User: The surface this binder covers is a set of strands and adjoining loops on a Brucella phage ABA sandwich domain-containing protein.

Target: MTQNLITRLSKLDAPDRGMDAEIEVAVRRIEAARSGLAEEYWANWQASPDGTVYDPHTRYSSNPFTASVDAVIALAKRVFGKVGYSVAETEDDGEAPFAFIHVNGEAYLGEGAMPAIALLIALLRAKEASHG

Starting minibinder: NDEEYDPENSLITESDIEMARKFLNEAFEKKKKKKKKEIEELMEEIKKNREKITAKEAIDIVEEMARKIGFRLLSMRFPR

Predicted complex (target, then binder):
Amino acid sequence: MTQNLITRLSKLDAPDRGMDAEIEVAVRRIEAARSGLAEEYWANWQASPDGTVYDPHTRYSSNPFTASVDAVIALAKRVFGKVGYSVAETEDDGEAPFAFIHVNGEAYLGEGAMPAIALLIALLRAKEASHG
Amino acid sequence: NDEEYDPENSLITESDIEMARKFLNEAFEKKKKKKKKEIEELMEEIKKNREKITAKEAIDIVEEMARKIGFRLLSMRFPR
């Protein structure tokens, strides 16, 4: 689940609307479960390759997580509340961008082709470690 | 919570210093520089003055060191 997303994100070399939608659905399912909503109501929420998310009452365009560092920062705050982060890119073309998510006294590294992807991987690793 | 983020008036913690250290050490490892000592000296100086250094000031210092290593810091926020 989360590890599958991490593996797929690690192989991306560009933003991906389908991945954006899948991440949005994954996060919304976690939020729905936390609010006490039964699985039968959120289990059929769907992500489309074009970035559209379908829930029982609406459809909408997912946030552009794989393209926008700001979108991933907002996601991190939404998932954890109190969270630290850092994200950097090389000034030359030799090294991949990297990022950290800091939560619960732990640091989680992400690396990827784009800064947003690096931060997103760090975030998902932090979430996986929290067993949610 | 995420209610009032004020890095220009927030002081840093030892946890914040360790976060900055991890970030700079990762940047250093990616560039494989010979001298890691400059980072450790910088972190010790920040630690000695932590009661006087705001989060904004610490982030500015980290940004400058990252630039010297060869990375542009796009964003940083200490946990709050």

How do they meet?

Expert: A binder strand pairs with the backbone of target Tyr85, Val87 and Glu89, while the binder's first helix lies across target Phe98, Phe100 and His102. All structures and binding outcomes here are computed, not measured. Each candidate is compared with the parent, the best design so far.

User: The first candidate has M19S, F28Y and S75A. In the helix, Met19 touches target Gly84, Tyr85 and His102, and Phe28 has no steady partner; strand residue Ser75 pairs with target Val87. Would these mutations make the binder better?

Expert: Probably not; it looks worse. Ser19 keeps only target His102, Tyr28 stays unengaged, and Ala75 adds packing on target Tyr85. Losing methionine's reach may be the cost, but the mutations are not separated.

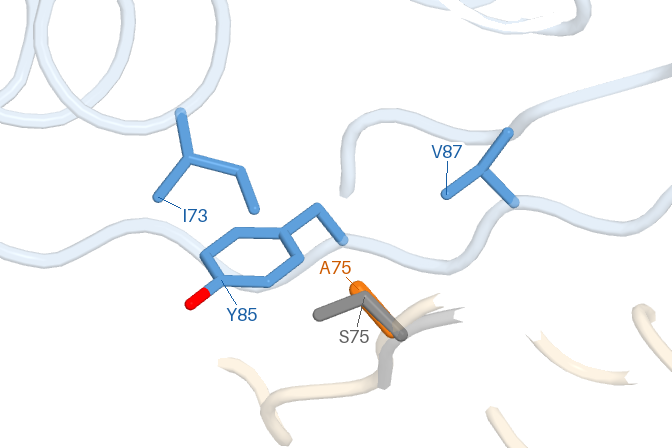
S75A beside target Ile73, Tyr85 and Val87, with the old side chain gray, the new one orange and the target blue. These views use one predicted model apiece and draw its polar contacts as dashes; the text counts only contacts that most of the models share.

User: Strand residue Leu73 only grazes target Val87 and Ala88. Is L73F predicted to be better, worse or a tie?

Expert: Far worse, with no reliable bound arrangement. Leucine's faint contacts don't explain this; perhaps the larger ring disturbs how the strand sits.

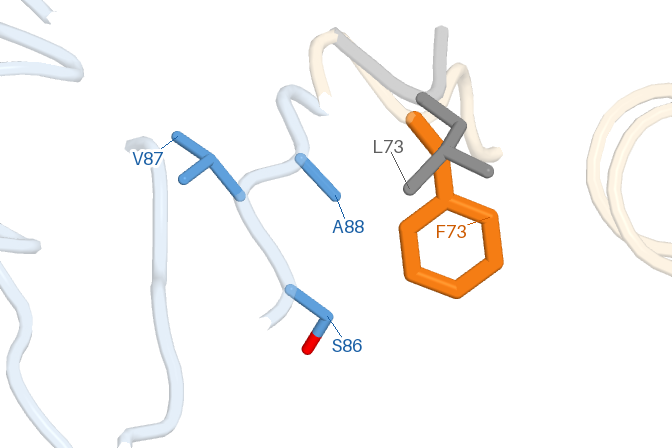
L73F near target Ser86, Val87 and Ala88.

User: Helix residue Glu26 lies on target Phe98, Phe100 and Leu109. In the strand, Leu74 meets target Val87, Glu89 and Pro115, and Arg77 pairs with target Tyr85. Is E26D with L74K and R77L modelled as affinity-enhancing, affinity-reducing or neutral?

Expert: Strongly affinity-reducing in the prediction, and no dependable complex emerges. Putting a charge into Leu74's largely nonpolar site is one possible cause, though any of the mutations could contribute.

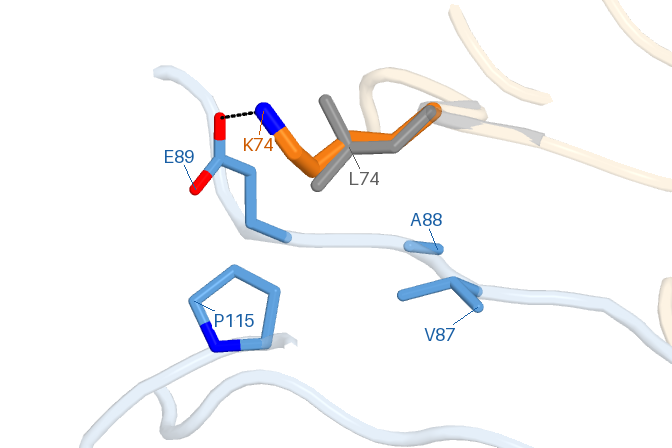
L74K with target Val87, Ala88, Glu89 and Pro115.

User: Next come D2N, M76L and R77P. Loop residue Asp2 forms a salt bridge with target Lys77, Met76 rests on target Ser86, and Arg77 bonds to target Tyr85's backbone. How should this rank against the parent?

Expert: Far below it in predicted binding. The salt bridge and backbone bond disappear, and Leu76 and Pro77 only skim the target. Proline has no amide hydrogen to donate, so it plausibly breaks the strand pairing, alongside the other losses.

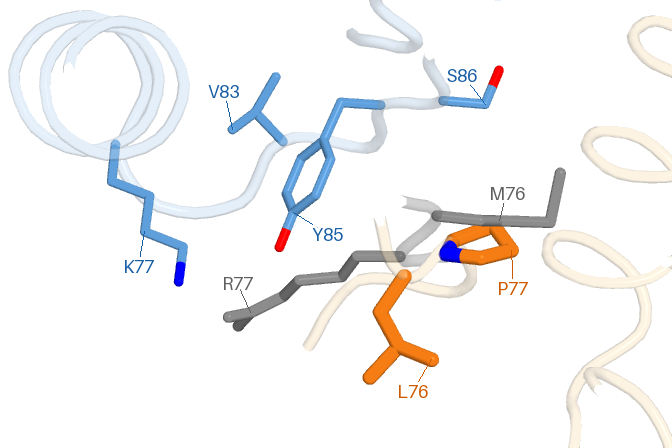
R77P and M76L near target Lys77, Val83, Tyr85 and Ser86.

User: Loop residue Phe71 nestles among target Ala88, Glu89, Thr90, Glu95 and Phe98. Arg72 salt-bridges target Glu89, and Phe78 brushes target Val83 and Gly84. What affinity change is expected from F71L, R72M and F78Y?

Expert: A predicted decrease. Leu71 retains only target Thr90 and Phe98, Met72 keeps the backbone bond without the salt bridge, and Tyr78 stays peripheral. Both the thinner packing and the lost charge pair could matter.

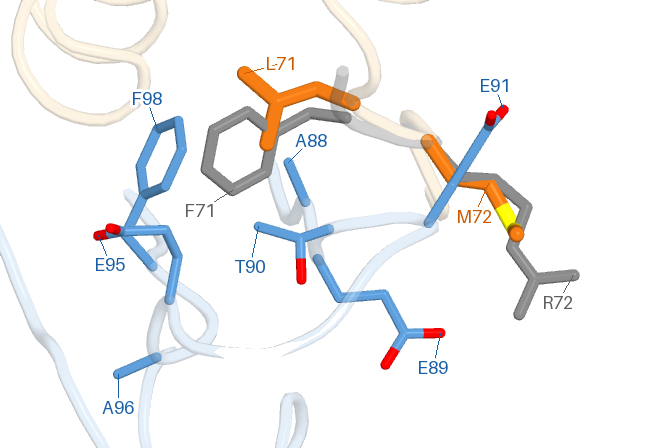
F71L and R72M with target Ala88, Glu89, Thr90, Glu95 and Phe98.

User: Would N1A, M19Y and L74H improve the binder? Terminal Asn1 has no lasting contact, Met19 covers target Gly84, Tyr85 and His102, and Leu74 meets target Val87, Glu89 and Pro115.

Expert: Probably not; it looks much worse. Ala1 remains free and Tyr19 touches only target His102. His74 keeps target Val87 but trades Glu89 and Pro115 for Val69. Rigid rings may fit these sites less well than the aliphatic chains do.

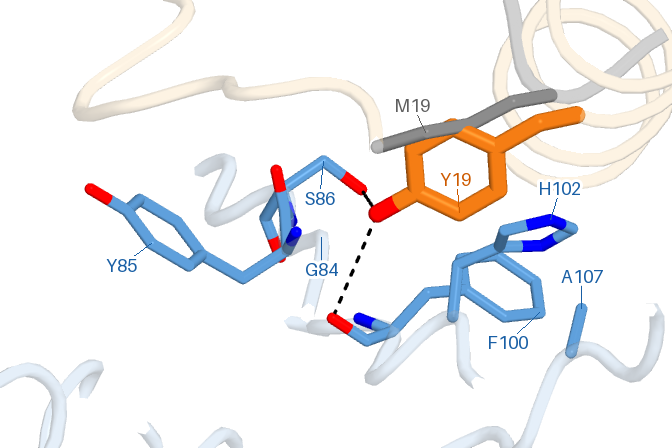
M19Y near target Gly84, Tyr85, Phe100 and His102.

User: Helix residue Phe23 sits on target Ser86, Ala88 and Phe98. Tag the prediction for F23D: better, worse or tie.

Expert: Worse, by a wide margin. Asp23 hydrogen-bonds to target Ser86 and His102 and touches Phe100, but the ring's packing is gone. The new bonds probably cannot repay that loss and the cost of stripping water from a carboxylate.

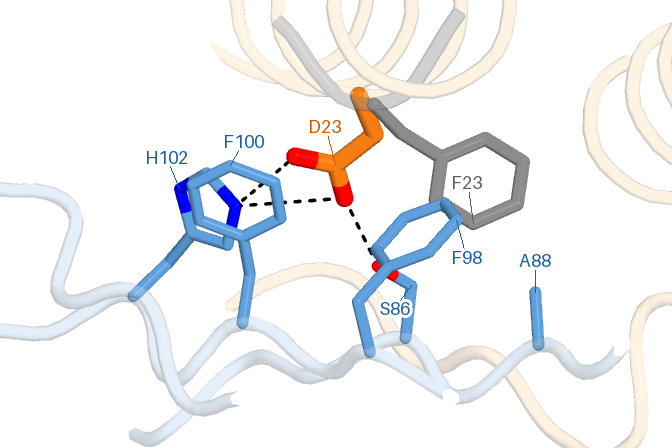
F23D among target Ser86, Ala88, Phe98, Phe100 and His102.

User: Classify the affinity effect of E26W, F71A and R80E. Glu26 lies on target Phe98, Phe100 and Leu109, Phe71 fills the site between target Ala88 and Phe98, and terminal Arg80 grazes target Lys82.

Expert: Sharply affinity-reducing, as modelled. Trp26 keeps its predecessor's packing and adds target Glu111, Glu80 stays marginal, and Ala71 scarcely reaches the target. Binder Lys31 also loses its bond to target Thr90. Removing the Phe71 ring is a likely cause, though it is not isolated.

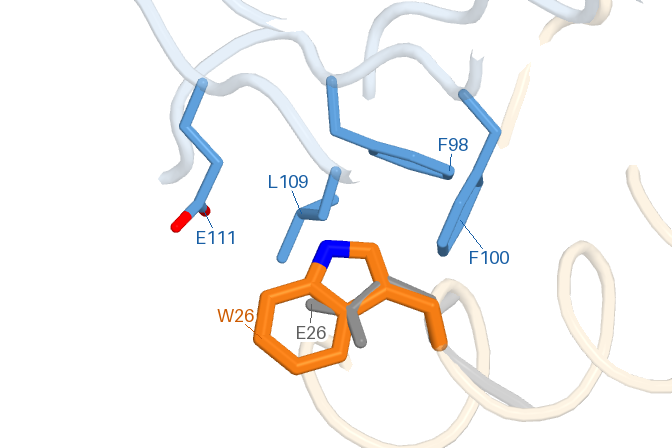
E26W with target Phe98, Phe100, Leu109 and Glu111.

User: Ala58, in the third helix, has no steady target contact. Where should A58L rank against the parent, still the starting design?

Expert: Above it in predicted binding, so A58L is carried forward. Leu58 makes no steady target contact either, leaving the gain unexplained by the interface. Leucine might improve the binder's internal packing.

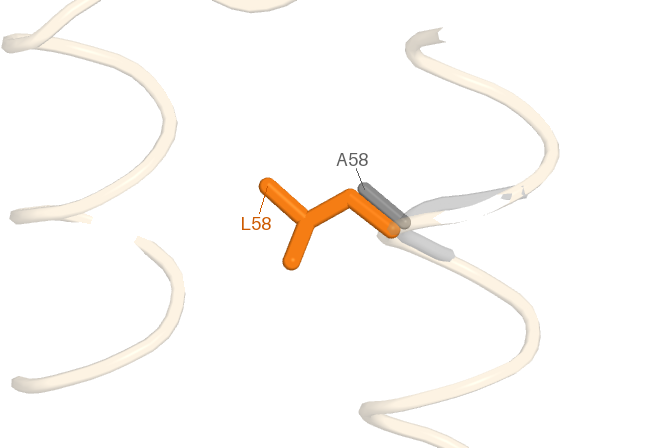
A58L, with no target residue near enough to draw.

User: Leu74 packs against target Val87, Glu89 and Pro115. What is the expected affinity change for L74V?

Expert: A decrease is expected. Val74 keeps the backbone bond and touches target Val69, Val87, Ala88 and Glu89, but misses Pro115. Although valine generally suits strands, leucine's longer reach seems more useful here.

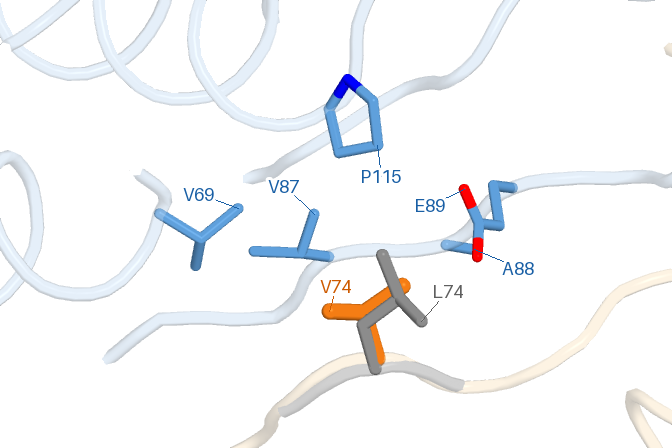
L74V among target Val69, Val87, Ala88, Glu89 and Pro115.

User: Glu57, in the third helix, has no regular partner on the target. Would E57Q help?

Expert: Probably not; it looks unchanged, and the parent stays. Gln57 is equally unengaged, suggesting that this charge matters little.

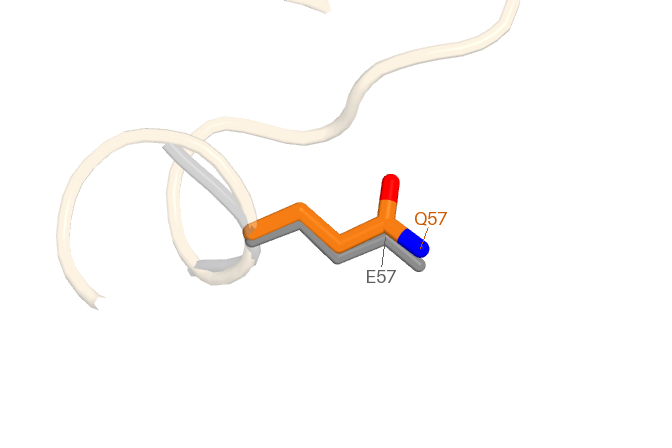
E57Q, with no target residue within drawing range.

User: Pro79, in the binder's tail, rests on target Lys82, Val83 and Gly84. Is P79V better, worse or a tie?

Expert: A predicted tie, so it is not kept. Val79 touches target Lys82 and His102, apparently exchanging one modest patch for another.

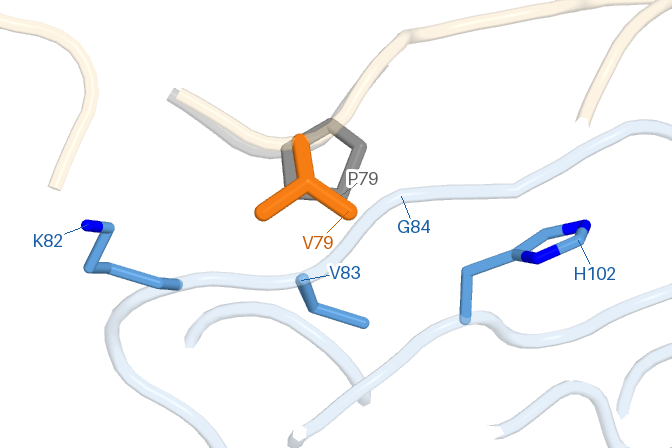
P79V beside target Lys82, Val83, Gly84 and His102.

User: Helix residue Lys22 touches target Phe100 and Ala107. Glu26 lies on target Phe98, Phe100 and Leu109 near Glu111, and Ser75 pairs with target Val87. How would you classify K22T, E26K and S75A together?

Expert: Affinity-enhancing in the prediction, and all three join the parent. Thr22 touches target Phe100 and His102, and Ala75 adds target Tyr85. Lys26 preserves the packing without placing a like charge beside target Glu111. Binder Lys30 gains a bond to target Ala96's backbone but stops packing on Glu111. Relief of repulsion is plausible, yet no mutation earns the credit alone.

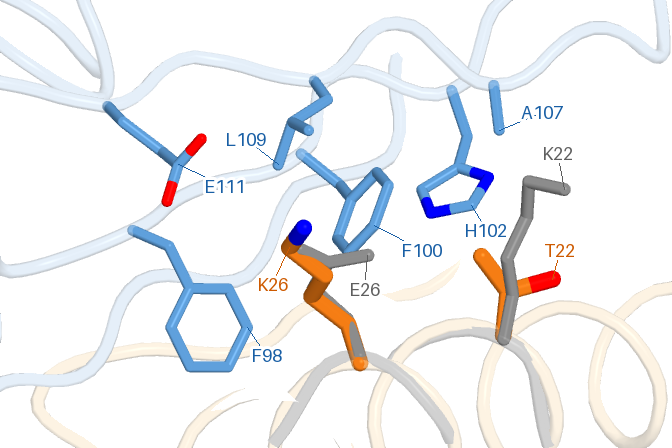
E26K and K22T with target Phe98, Phe100, His102, Leu109 and Glu111.

User: Met19 now touches target Gly84 and His102. How should M19R rank?

Expert: Level with the parent in predicted binding, so Met19 stays. Arg19 keeps only target His102, which binder Pro79 now also touches. Arginine's long stem may substitute for methionine.

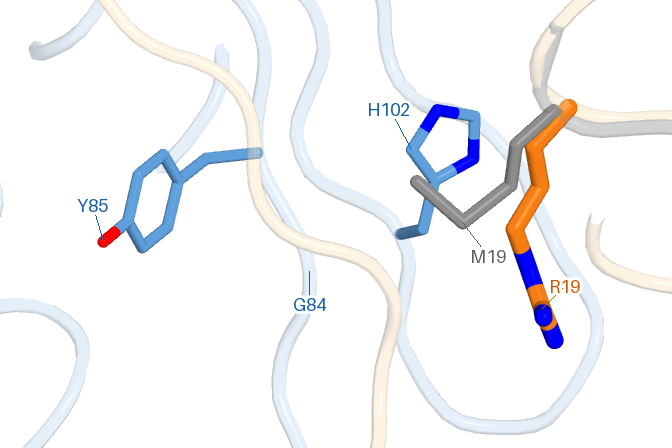
M19R near target Gly84, Tyr85 and His102.

User: Helix residue Lys31 hydrogen-bonds to target Thr90 and salt-bridges Asp92. Leu74 meets target Val87, Glu89 and Pro115, and Arg80 brushes target Lys82. What affinity change should K31M, L74V and R80Q bring?

Expert: A computed decrease. Met31 trades its polar links for packing on target Glu95, Val74 again misses target Pro115, and Gln80 remains marginal. L74V is unfavorable alone, so the others' share is unclear.

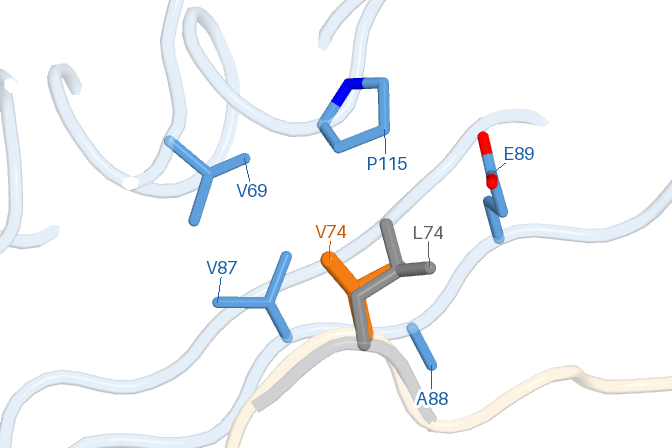
L74V near target Val69, Val87, Ala88, Glu89 and Pro115.

User: Would F23G, L73H and L74Q make a better binder? Phe23 covers target Ser86, Ala88 and Phe98, Leu73 skims target Val87 and Ala88, and Leu74 has the contacts just described.

Expert: Probably not; it looks worse. His73 packs on target Ala88, and Gln74 keeps target Pro115 while hydrogen-bonding to Glu89, but Gly23 hardly meets the target. Losing the ring, and perhaps loosening the helix, may outweigh those additions.

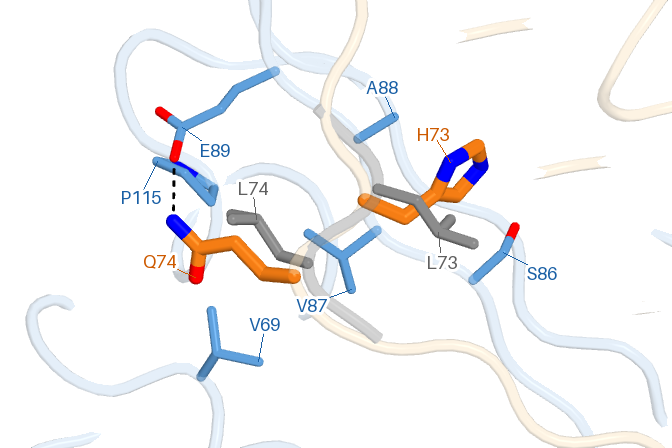
L74Q and L73H with target Val87, Ala88, Glu89 and Pro115.

User: Lys26 stretches over target Phe98, Phe100 and Leu109. Which tag fits K26Y: better, worse or tie?

Expert: Tie, as predicted, so Lys26 remains. Tyr26 covers the same residues and hydrogen-bonds to target Glu111, while binder Lys30 loses its bond to target Ala96. The changes may cancel.

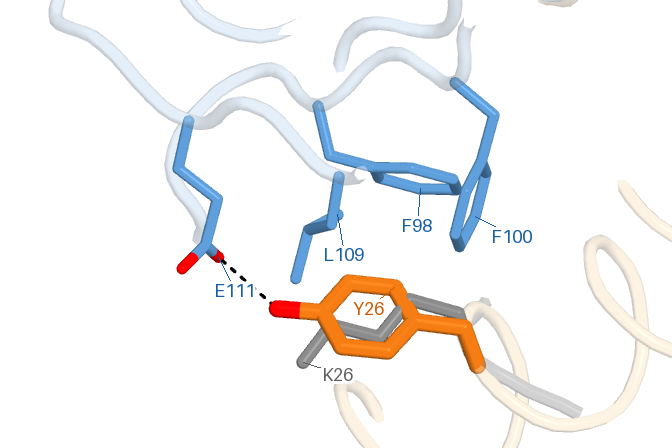
K26Y beside target Phe98, Phe100, Leu109 and Glu111.

User: Thr22 touches target Phe100 and His102. Is T22I affinity-enhancing, affinity-reducing or neutral?

Expert: It is modelled as neutral and is not adopted. Ile22 also reaches target Ala107, but extra nonpolar contact here seems to add little.

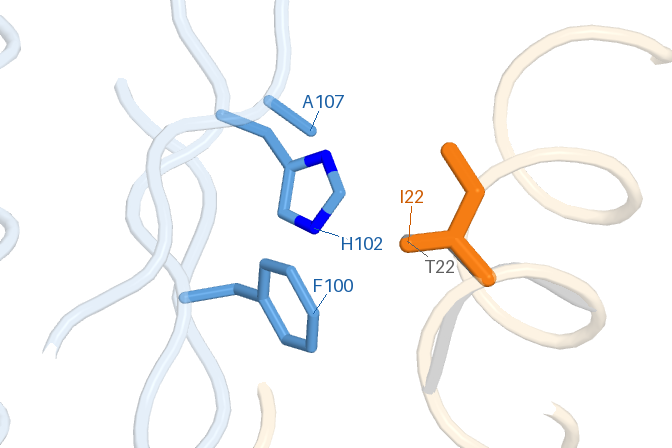
T22I with target Phe100, His102 and Ala107.

User: Helix residue Lys30 packs on target Phe98, salt-bridges Glu111 and bonds to Ala96's backbone. Where does K30Q rank against the parent?

Expert: Below it in predicted binding. Gln30 keeps only the bond to target Ala96. Lysine probably suits this spot because its stem covers the ring while its charged tip reaches the acid.

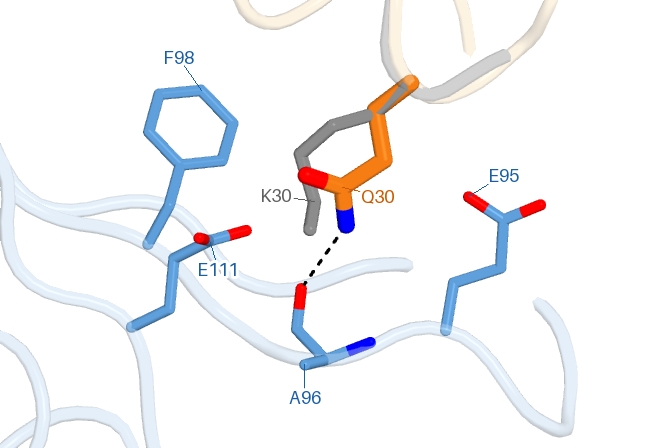
K30Q near target Glu95, Ala96, Phe98 and Glu111.

User: Which design comes out best, and what does this target want?

Expert: The best carries K22T, E26K, A58L and S75A. It is predicted to bind far better than the start, with a confidently modelled interface.

Final sequence: NDEEYDPENSLITESDIEMARTFLNKAFEKKKKKKKKEIEELMEEIKKNREKITAKELIDIVEEMARKIGFRLLAMRFPR

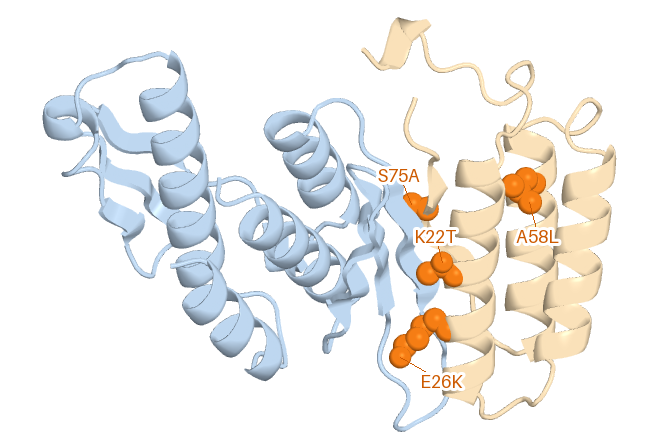
The final complex, target pale blue and binder pale orange, with side chains that differ from the start as orange spheres.

The predictions favor an unbroken binder strand paired with target Tyr85, Val87 and Glu89, with leucine at 74 reaching target Pro115. They favor a large nonpolar ring at binder position 23 and lysine at 30, both against target Phe98. Grouped mutations also suggest, less firmly, keeping binder Phe71, Arg72 opposite target Glu89, and a long, non-acidic side chain at binder position 26, where lysine and tyrosine fare alike. Binder positions 19, 22, 57 and 79 allow some variation, and leucine is preferred at 58 without steady target contact.

They argue against aspartate at 23, phenylalanine at 73, valine at 74, glutamine at 30 and probably proline within the strand. On this surface, new hydrogen bonds appear to be a poor substitute for well-fitted nonpolar packing.